# Editing a minibinder against a Persicobacter Fic protein

The target was a Fic family protein from Persicobacter, possibly just one domain of it.

Target sequence: MRKFTYLSKASLLEIQATSINRFGGLHGIKSPEHEGLIDSVLSHIQNDDYYPDLVSKSTFLYWSLIKNHCFQDGNKRVALASVISFWFGNGVDPDRISDFVRDQGANLTENIAGGKVEREELYQIIAKVLDEPSAMQ

Starting design: MRSLADALRIIAKAAEAAFRAWDGEPSNGDDNAILILVGQDDDFLRRAIRDLKREGGDDPDNRLAIRIAEQILERRRR

Predicted complex (target, then binder):
């Protein structure tokens, strides 16, 4: 059994609050229904039968935070910050994280939100960033 | 191989640049370190504090990252 370190709902709320304090907007989750979506995303990525590796977990996390739009404001920033925090805590090479954020992060987030990037395409992008499905290492 | 301090610094810098690209506004780097650190478990944060203290006690970015990590740990004890 391979262990991963996972984000909590509390950490997502702290990320959102930090983003709001810095960039303005409204604190908090939109509704109890949206809070349930956050709980669901955080629970689902822990299921190794459906999300067996960091690539699949990261894709679902990032995709879902962008598409479900669960926070009052700051959804793009929360999504990007959450996925890089997830990678950082799981030992992803910091140079790969830094390069992803610089080269793709903001534009990729906008394109996902705008429907220009599909979930399968996102999976392939993340796989290249993490370099995981190309090798057993 | 990057130290923990260097890893945090390069990622926080990249995050700041990306977020500015969205808004175009100057920002303070402190909050980018918070965004990265709040996702980490307590053992990770404690190790980060020790490493940052040893490697860059005079570096303002490192001192701030230590303070942020300590604040997160304090909040979690409640």
């Amino acid at each position: 059994m391979r262990k991963f370190t996972y984000l909590s709902k509390a950490s997502l709320l702290e990320i959102q609050a930090t983003s709001i304090n810095r960039f303005g907007g409204l604190h908090g989750i939109k509704s109890p229904e949206h809070e349930g979506l956050i709980d669901s995303v955080l629970s689902h990525i822990q299921n190794d039968d459906y999300y067996p590796d960091l690539v699949s977990k990261s894709t679902f996390l990032y995709w879902s935070l962008i598409k479900n739009h669960c926070f009052q404001d700051g959804n793009k920033r929360v999504a990007l910050a959450s996925v890089i925090s997830f990678w950082f805590g799981n030992g992803v090479d910091p140079d790969r994280i830094s390069d992803f954020v610089r080269d793709q992060g903001a534009n990729l987030t906008e394109n996902i939100a705008g429907g220009k990037v599909e979930r399968e395409e996102l999976y392939q992008i993340i796989a290249k960033v993490l370099d995981e499905p190309s090798a057993m290492q | 191989m990057r130290s923990l301090a260097d890893a945090l610094r390069i990622i926080a810098k990249a995050a700041e640049a990306a977020f500015r690209a969205w808004d175009g506004e100057p920002s303070n780097g402190d909050d980018n370190a918070i965004l990265i650190l709040v996702g980490q478990d307590d053992d990770f944060l404690r190790r980060a504090i020790r490493d940052l203290k040893r490697e860059g006690g005079d570096d303002p970015d490192n001192r701030l990252a230590i303070r942020i990590a300590e604040q997160i740990l304090e909040r979690r004890r409640r």

The 78-residue binder lay against the target mainly through two helices. Helix 1 ran from the target's F88 and P94 toward its L80 and R77, while helix 2 covered the target's E14, I15, T18 and R22. All structures and binding outcomes here were computational estimates, and none was measured.

Mutant 1. The edits were F19->Y and W22->M in helix 1. Both old rings touched the target's R77 and L80, and W22 also hydrogen-bonded to its E110. The modelled interface deteriorated. No reliable pose emerged, leaving either the added hydroxyl or the lost indole as a possible cause.

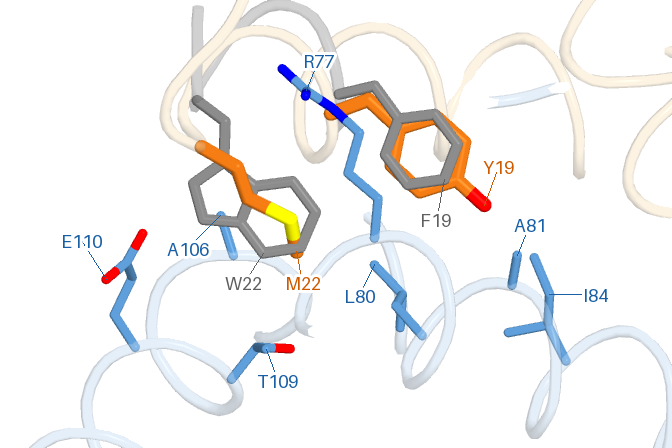
F19->Y and W22->M near the target's R77, L80 and E110, with old side chains gray, new ones orange and target residues blue. These views use one predicted model apiece and draw its polar contacts as dashes; the description keeps to bonds found in a majority of the models.

Mutant 2. A7->V and A14->W enlarged two helix 1 alanines, which lay against the target's P94 and its S98, V101 and R102, respectively. The modelled interface deteriorated sharply. The binder could not be placed confidently, perhaps because these close approaches lacked room.

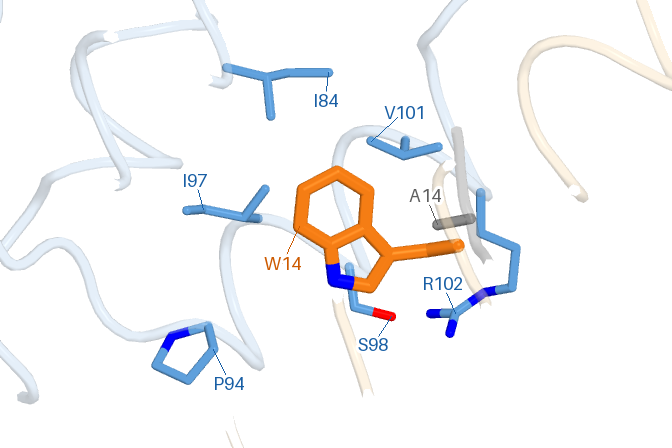
A14->W beside the target's S98, V101 and R102.

Mutant 3. I36->L came with Q40->E. In helix 2, I36 touched the target's F88 and hydrogen-bonded through its backbone to the target's S85, which loop residue Q40 also bonded. A large deterioration followed in the model. The pose was uncertain, though glutamate's inability to donate hydrogen bonds may have mattered.

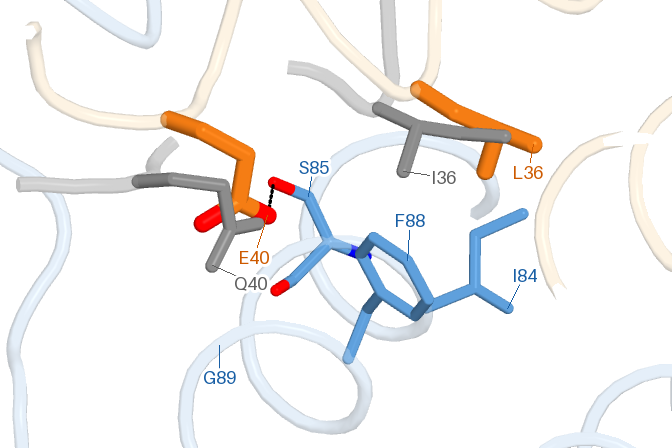
I36->L and Q40->E near the target's S85 and F88.

Mutant 4. A7->P and L8->N replaced residues resting on the target's P94 and F88, respectively. The modelled interface became far worse, with no dependable pose. Proline can disrupt a helix, and asparagine is a poor partner for an aromatic patch.

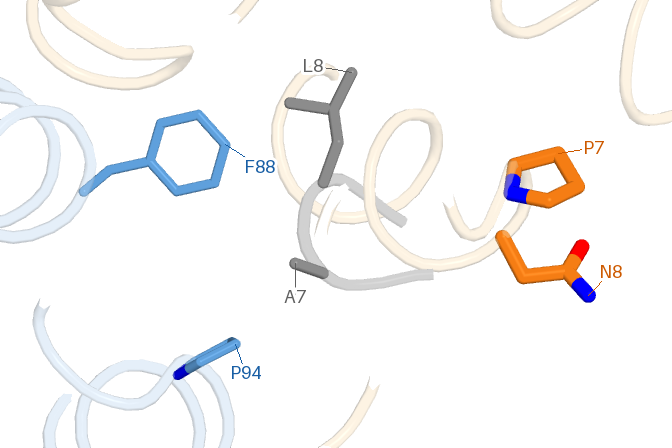
A7->P and L8->N by the target's P94 and F88, with the mutant laid onto the earlier design's pose.

Mutant 5. A7->L altered the contact with the target's P94, and D31->R reversed a helix 2 charge beside its R22. The modelled interface deteriorated greatly. The placement was unresolved, but crowding and repulsion between arginines were both plausible.

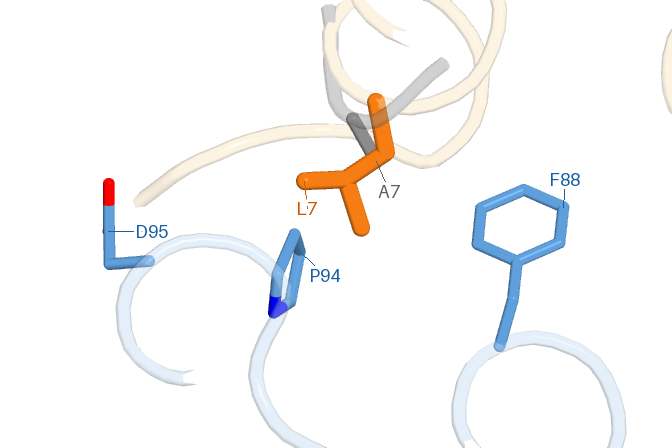
A7->L near the target's F88, P94 and D95, with the mutant overlaid on the earlier design's pose.

Mutant 6. A7->S and V38->N put polar groups where the binder met the target's P94 and, from helix 2, its E14 and I15. The modelled interface worsened. No convincing pose resulted, possibly because both sites preferred nonpolar contact.

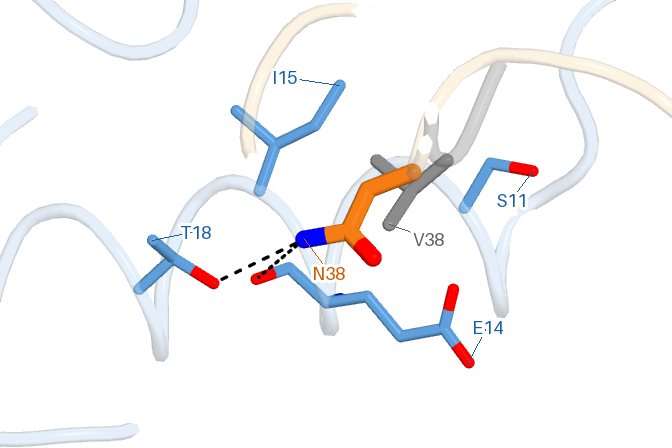
V38->N among the target's S11, E14, I15 and T18.

Mutant 7. A7->L and V38->K revisited those sites, by the target's P94 and its E14 and I15. The modelled interface deteriorated badly. With no trustworthy pose, there was no evidence that lysine paired with the target's E14, and either longer side chain might have fitted poorly.

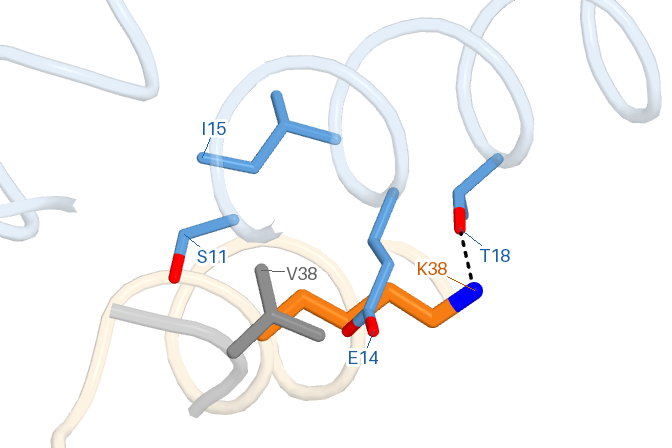
V38->K beside the target's E14, I15 and T18.

Mutant 8. D31->P and N32->R changed two helix 2 partners of the target's R22, one touching it and the other hydrogen-bonding to it. In the model, the interface deteriorated. The pose was doubtful, but removing an acid and adding a base probably suited that arginine poorly.

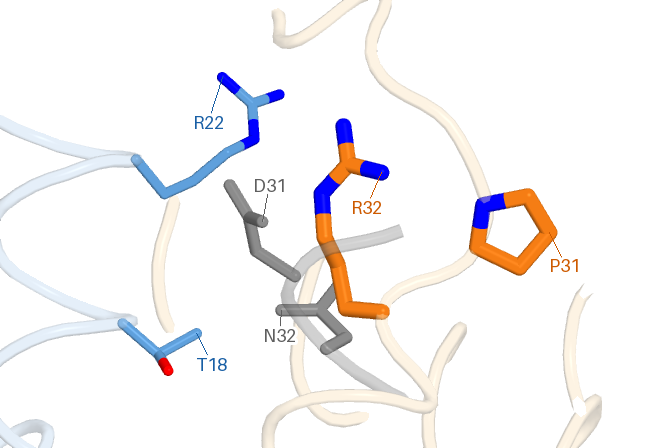
D31->P and N32->R near the target's T18 and R22.

Mutant 9. L35->F and Q40->F replaced a helix 2 leucine on the target's I15 and T18 and the glutamine bonded to its S85. The modelled interface lost ground. F35 additionally reached the target's S19, F23 and A81, while F40 lay on its F88 and G89. The extra packing may not have repaid the lost hydrogen bonds.

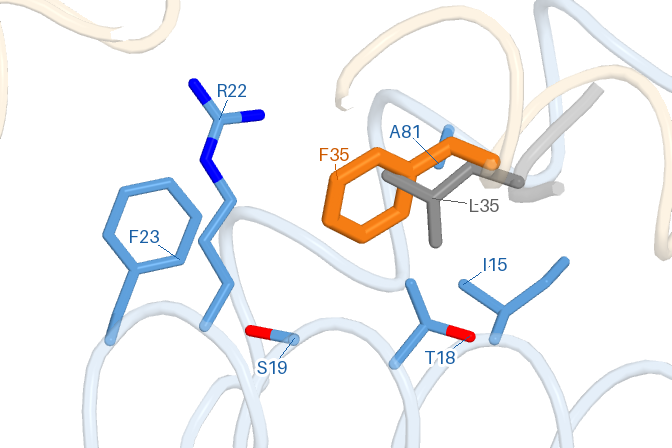
L35->F among the target's I15, T18, S19, F23 and A81.

Mutant 10. M1->P changed a terminus with no steady target contact, and W22->M replaced the ring against the target's K76, R77, L80, A106, T109 and E110. The modelled interface improved, and both edits entered the running best. M22 lost the target's E110 but kept the other partners, so a flexible hydrophobe apparently sufficed. The contacts did not explain the gain, though the result cast suspicion on F19->Y in mutant 1.

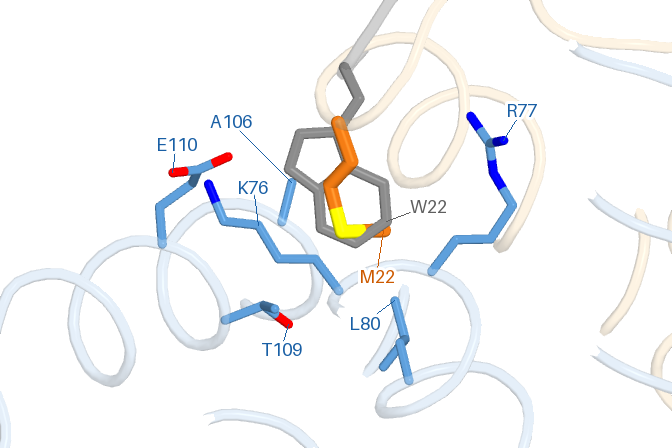
W22->M near the target's K76, R77, L80, A106, T109 and E110.

Mutant 11. The edits were F19->H and L35->Y. F19 touched the target's R77, L80 and A81, and L35 its I15, T18 and S19. The modelled interface deteriorated severely. No firm pose was found, and burying polar ring atoms may have been costly.

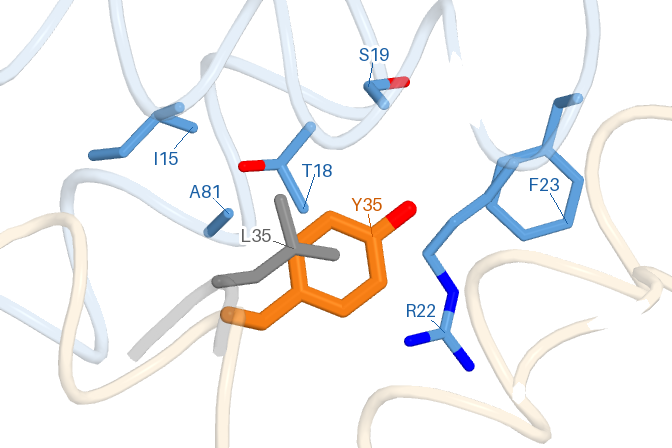
L35->Y beside the target's I15, T18, S19 and F23.

Mutant 12. I36->Y and G39->L added bulk to helix 2. I36 met the target's S85 and F88, while G39 only grazed its L7, S11, I15 and S85. The model showed a steep deterioration. The binder's position was unclear, perhaps because the helix could no longer approach closely.

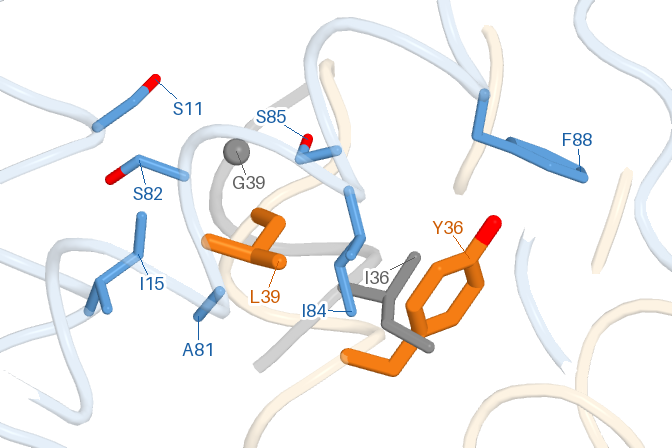
I36->Y and G39->L near the target's S11, I15, S85 and F88.

Mutant 13. I10->N and A21->M altered helix 1, where I10 covered the target's P94, D95 and S98 and A21 brushed its A106. The modelled interface was essentially unchanged, and neither edit was kept. N10 only skimmed the target's S98, whereas M21 settled on its A106. The binder's E16 also gained a salt bridge to the target's R22, so gains and losses may have cancelled.

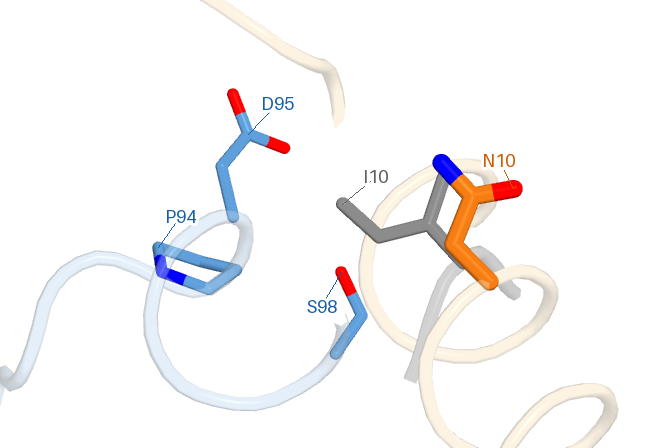
I10->N by the target's P94, D95 and S98.

Mutant 14. I11->V shortened a helix 1 residue on the target's F88, P94 and I97, and Q40->F replaced the glutamine bonded to its S85. The modelled interface deteriorated. V11 kept its partners, but the binder's R2 and I10 lost packing on the target's D95. F40 touched the target's S85, F88 and G89 without hydrogen bonding, a likely cost shared with mutant 9.

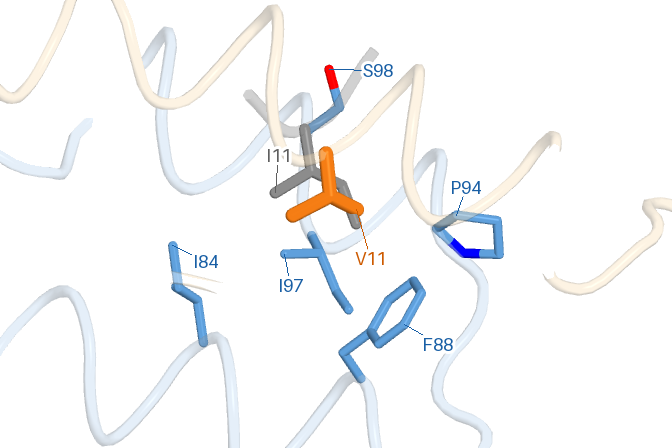
I11->V among the target's F88, P94 and I97.

Mutant 15. A18->Q and D23->T changed helix 1. A18 scarcely reached the target's L80, V101 and A106, while D23 formed a salt bridge with its R77. The modelled interface improved greatly, and both edits joined the running best. Q18 hydrogen-bonded to the backbone of the target's V101 and A106 and lay against its V101 and G105. T23 gave up the salt bridge but touched the target's F23 and R77. Glutamine plausibly filled an underused site, although neither edit was tested alone.

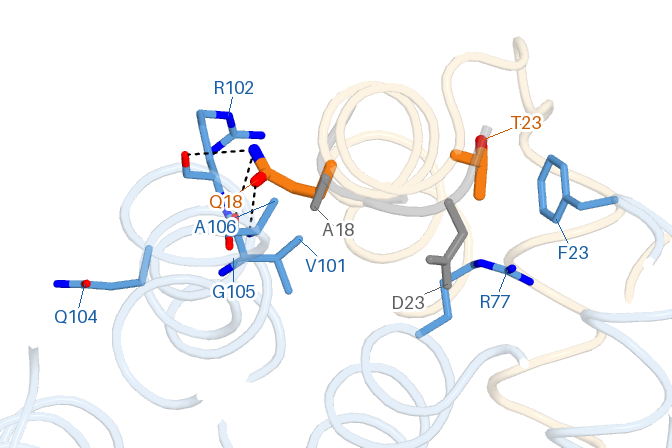
A18->Q and D23->T near the target's F23, R77, V101, G105 and A106.

Mutant 16. I11->V and V38->N changed residues touching the target's F88, P94 and I97 and its E14 and I15, respectively. The modelled interface deteriorated markedly. V11 lost the target's F88, and N38 lost its I15 while hydrogen-bonding to its T18. One new polar bond seemingly could not replace the hydrophobic packing.

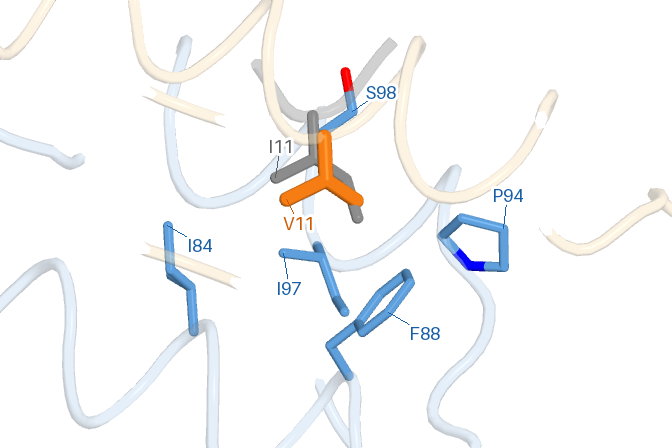
I11->V beside the target's F88, P94 and I97.

Mutant 17. V38->N came with G39->A. V38 rested on the target's E14 and I15, and G39 lightly touched its L7, S11, I15 and S85. The modelled interface suffered a large deterioration. N38 retained only the target's E14, while A39 touched its I15 and made a backbone hydrogen bond to its S11. The binder's I36 and Q18 lost hydrogen bonds to the target's S85 and V101, respectively, suggesting that the binder had shifted.

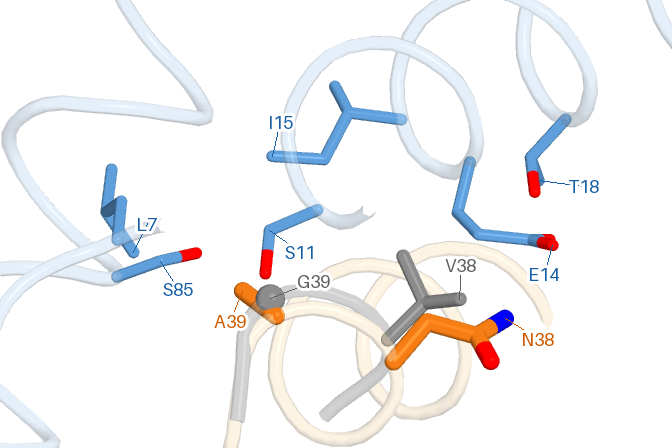
V38->N and G39->A near the target's S11, E14, I15 and S85.

The best design overall was mutant 15, carrying M1->P, A18->Q, W22->M and D23->T. Its modelled interface was confidently predicted and far better than the starting one.

Final design: PRSLADALRIIAKAAEAQFRAMTGEPSNGDDNAILILVGQDDDFLRRAIRDLKREGGDDPDNRLAIRIAEQILERRRR

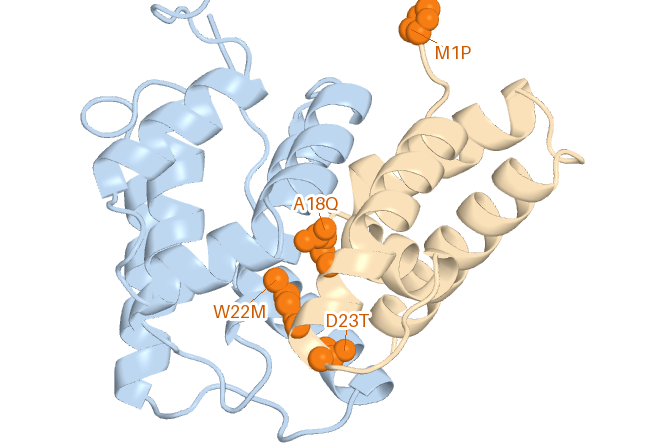
The whole final complex, with the target pale blue, the binder pale orange and side chains that differ from the start as orange spheres.

Because edits came in pairs, the lessons for single positions were inferences. The predictions favored hydrophobic binder residues at L4, L8, I11, I36 and F44 around the target's F88, with F19 and M22 over its L80 and R77, and L35 and V38 on its I15. They also favored small residues at the binder's A7, A14 and G39, where the chains came close.

Among polar contacts, the predictions favored binder Q18 reaching the backbone of the target's V101 and A106, Q40 bonding to its S85, and D31 facing its R22. The salt bridge to the target's R77 proved dispensable in the model, with threonine serving at binder position 23. The edits to avoid, on these predictions, were added bulk at the close approaches, polar replacements at binder positions 8, 19, 35 and 38, loss of the Q40 amide, and positive charge beside the target's R22.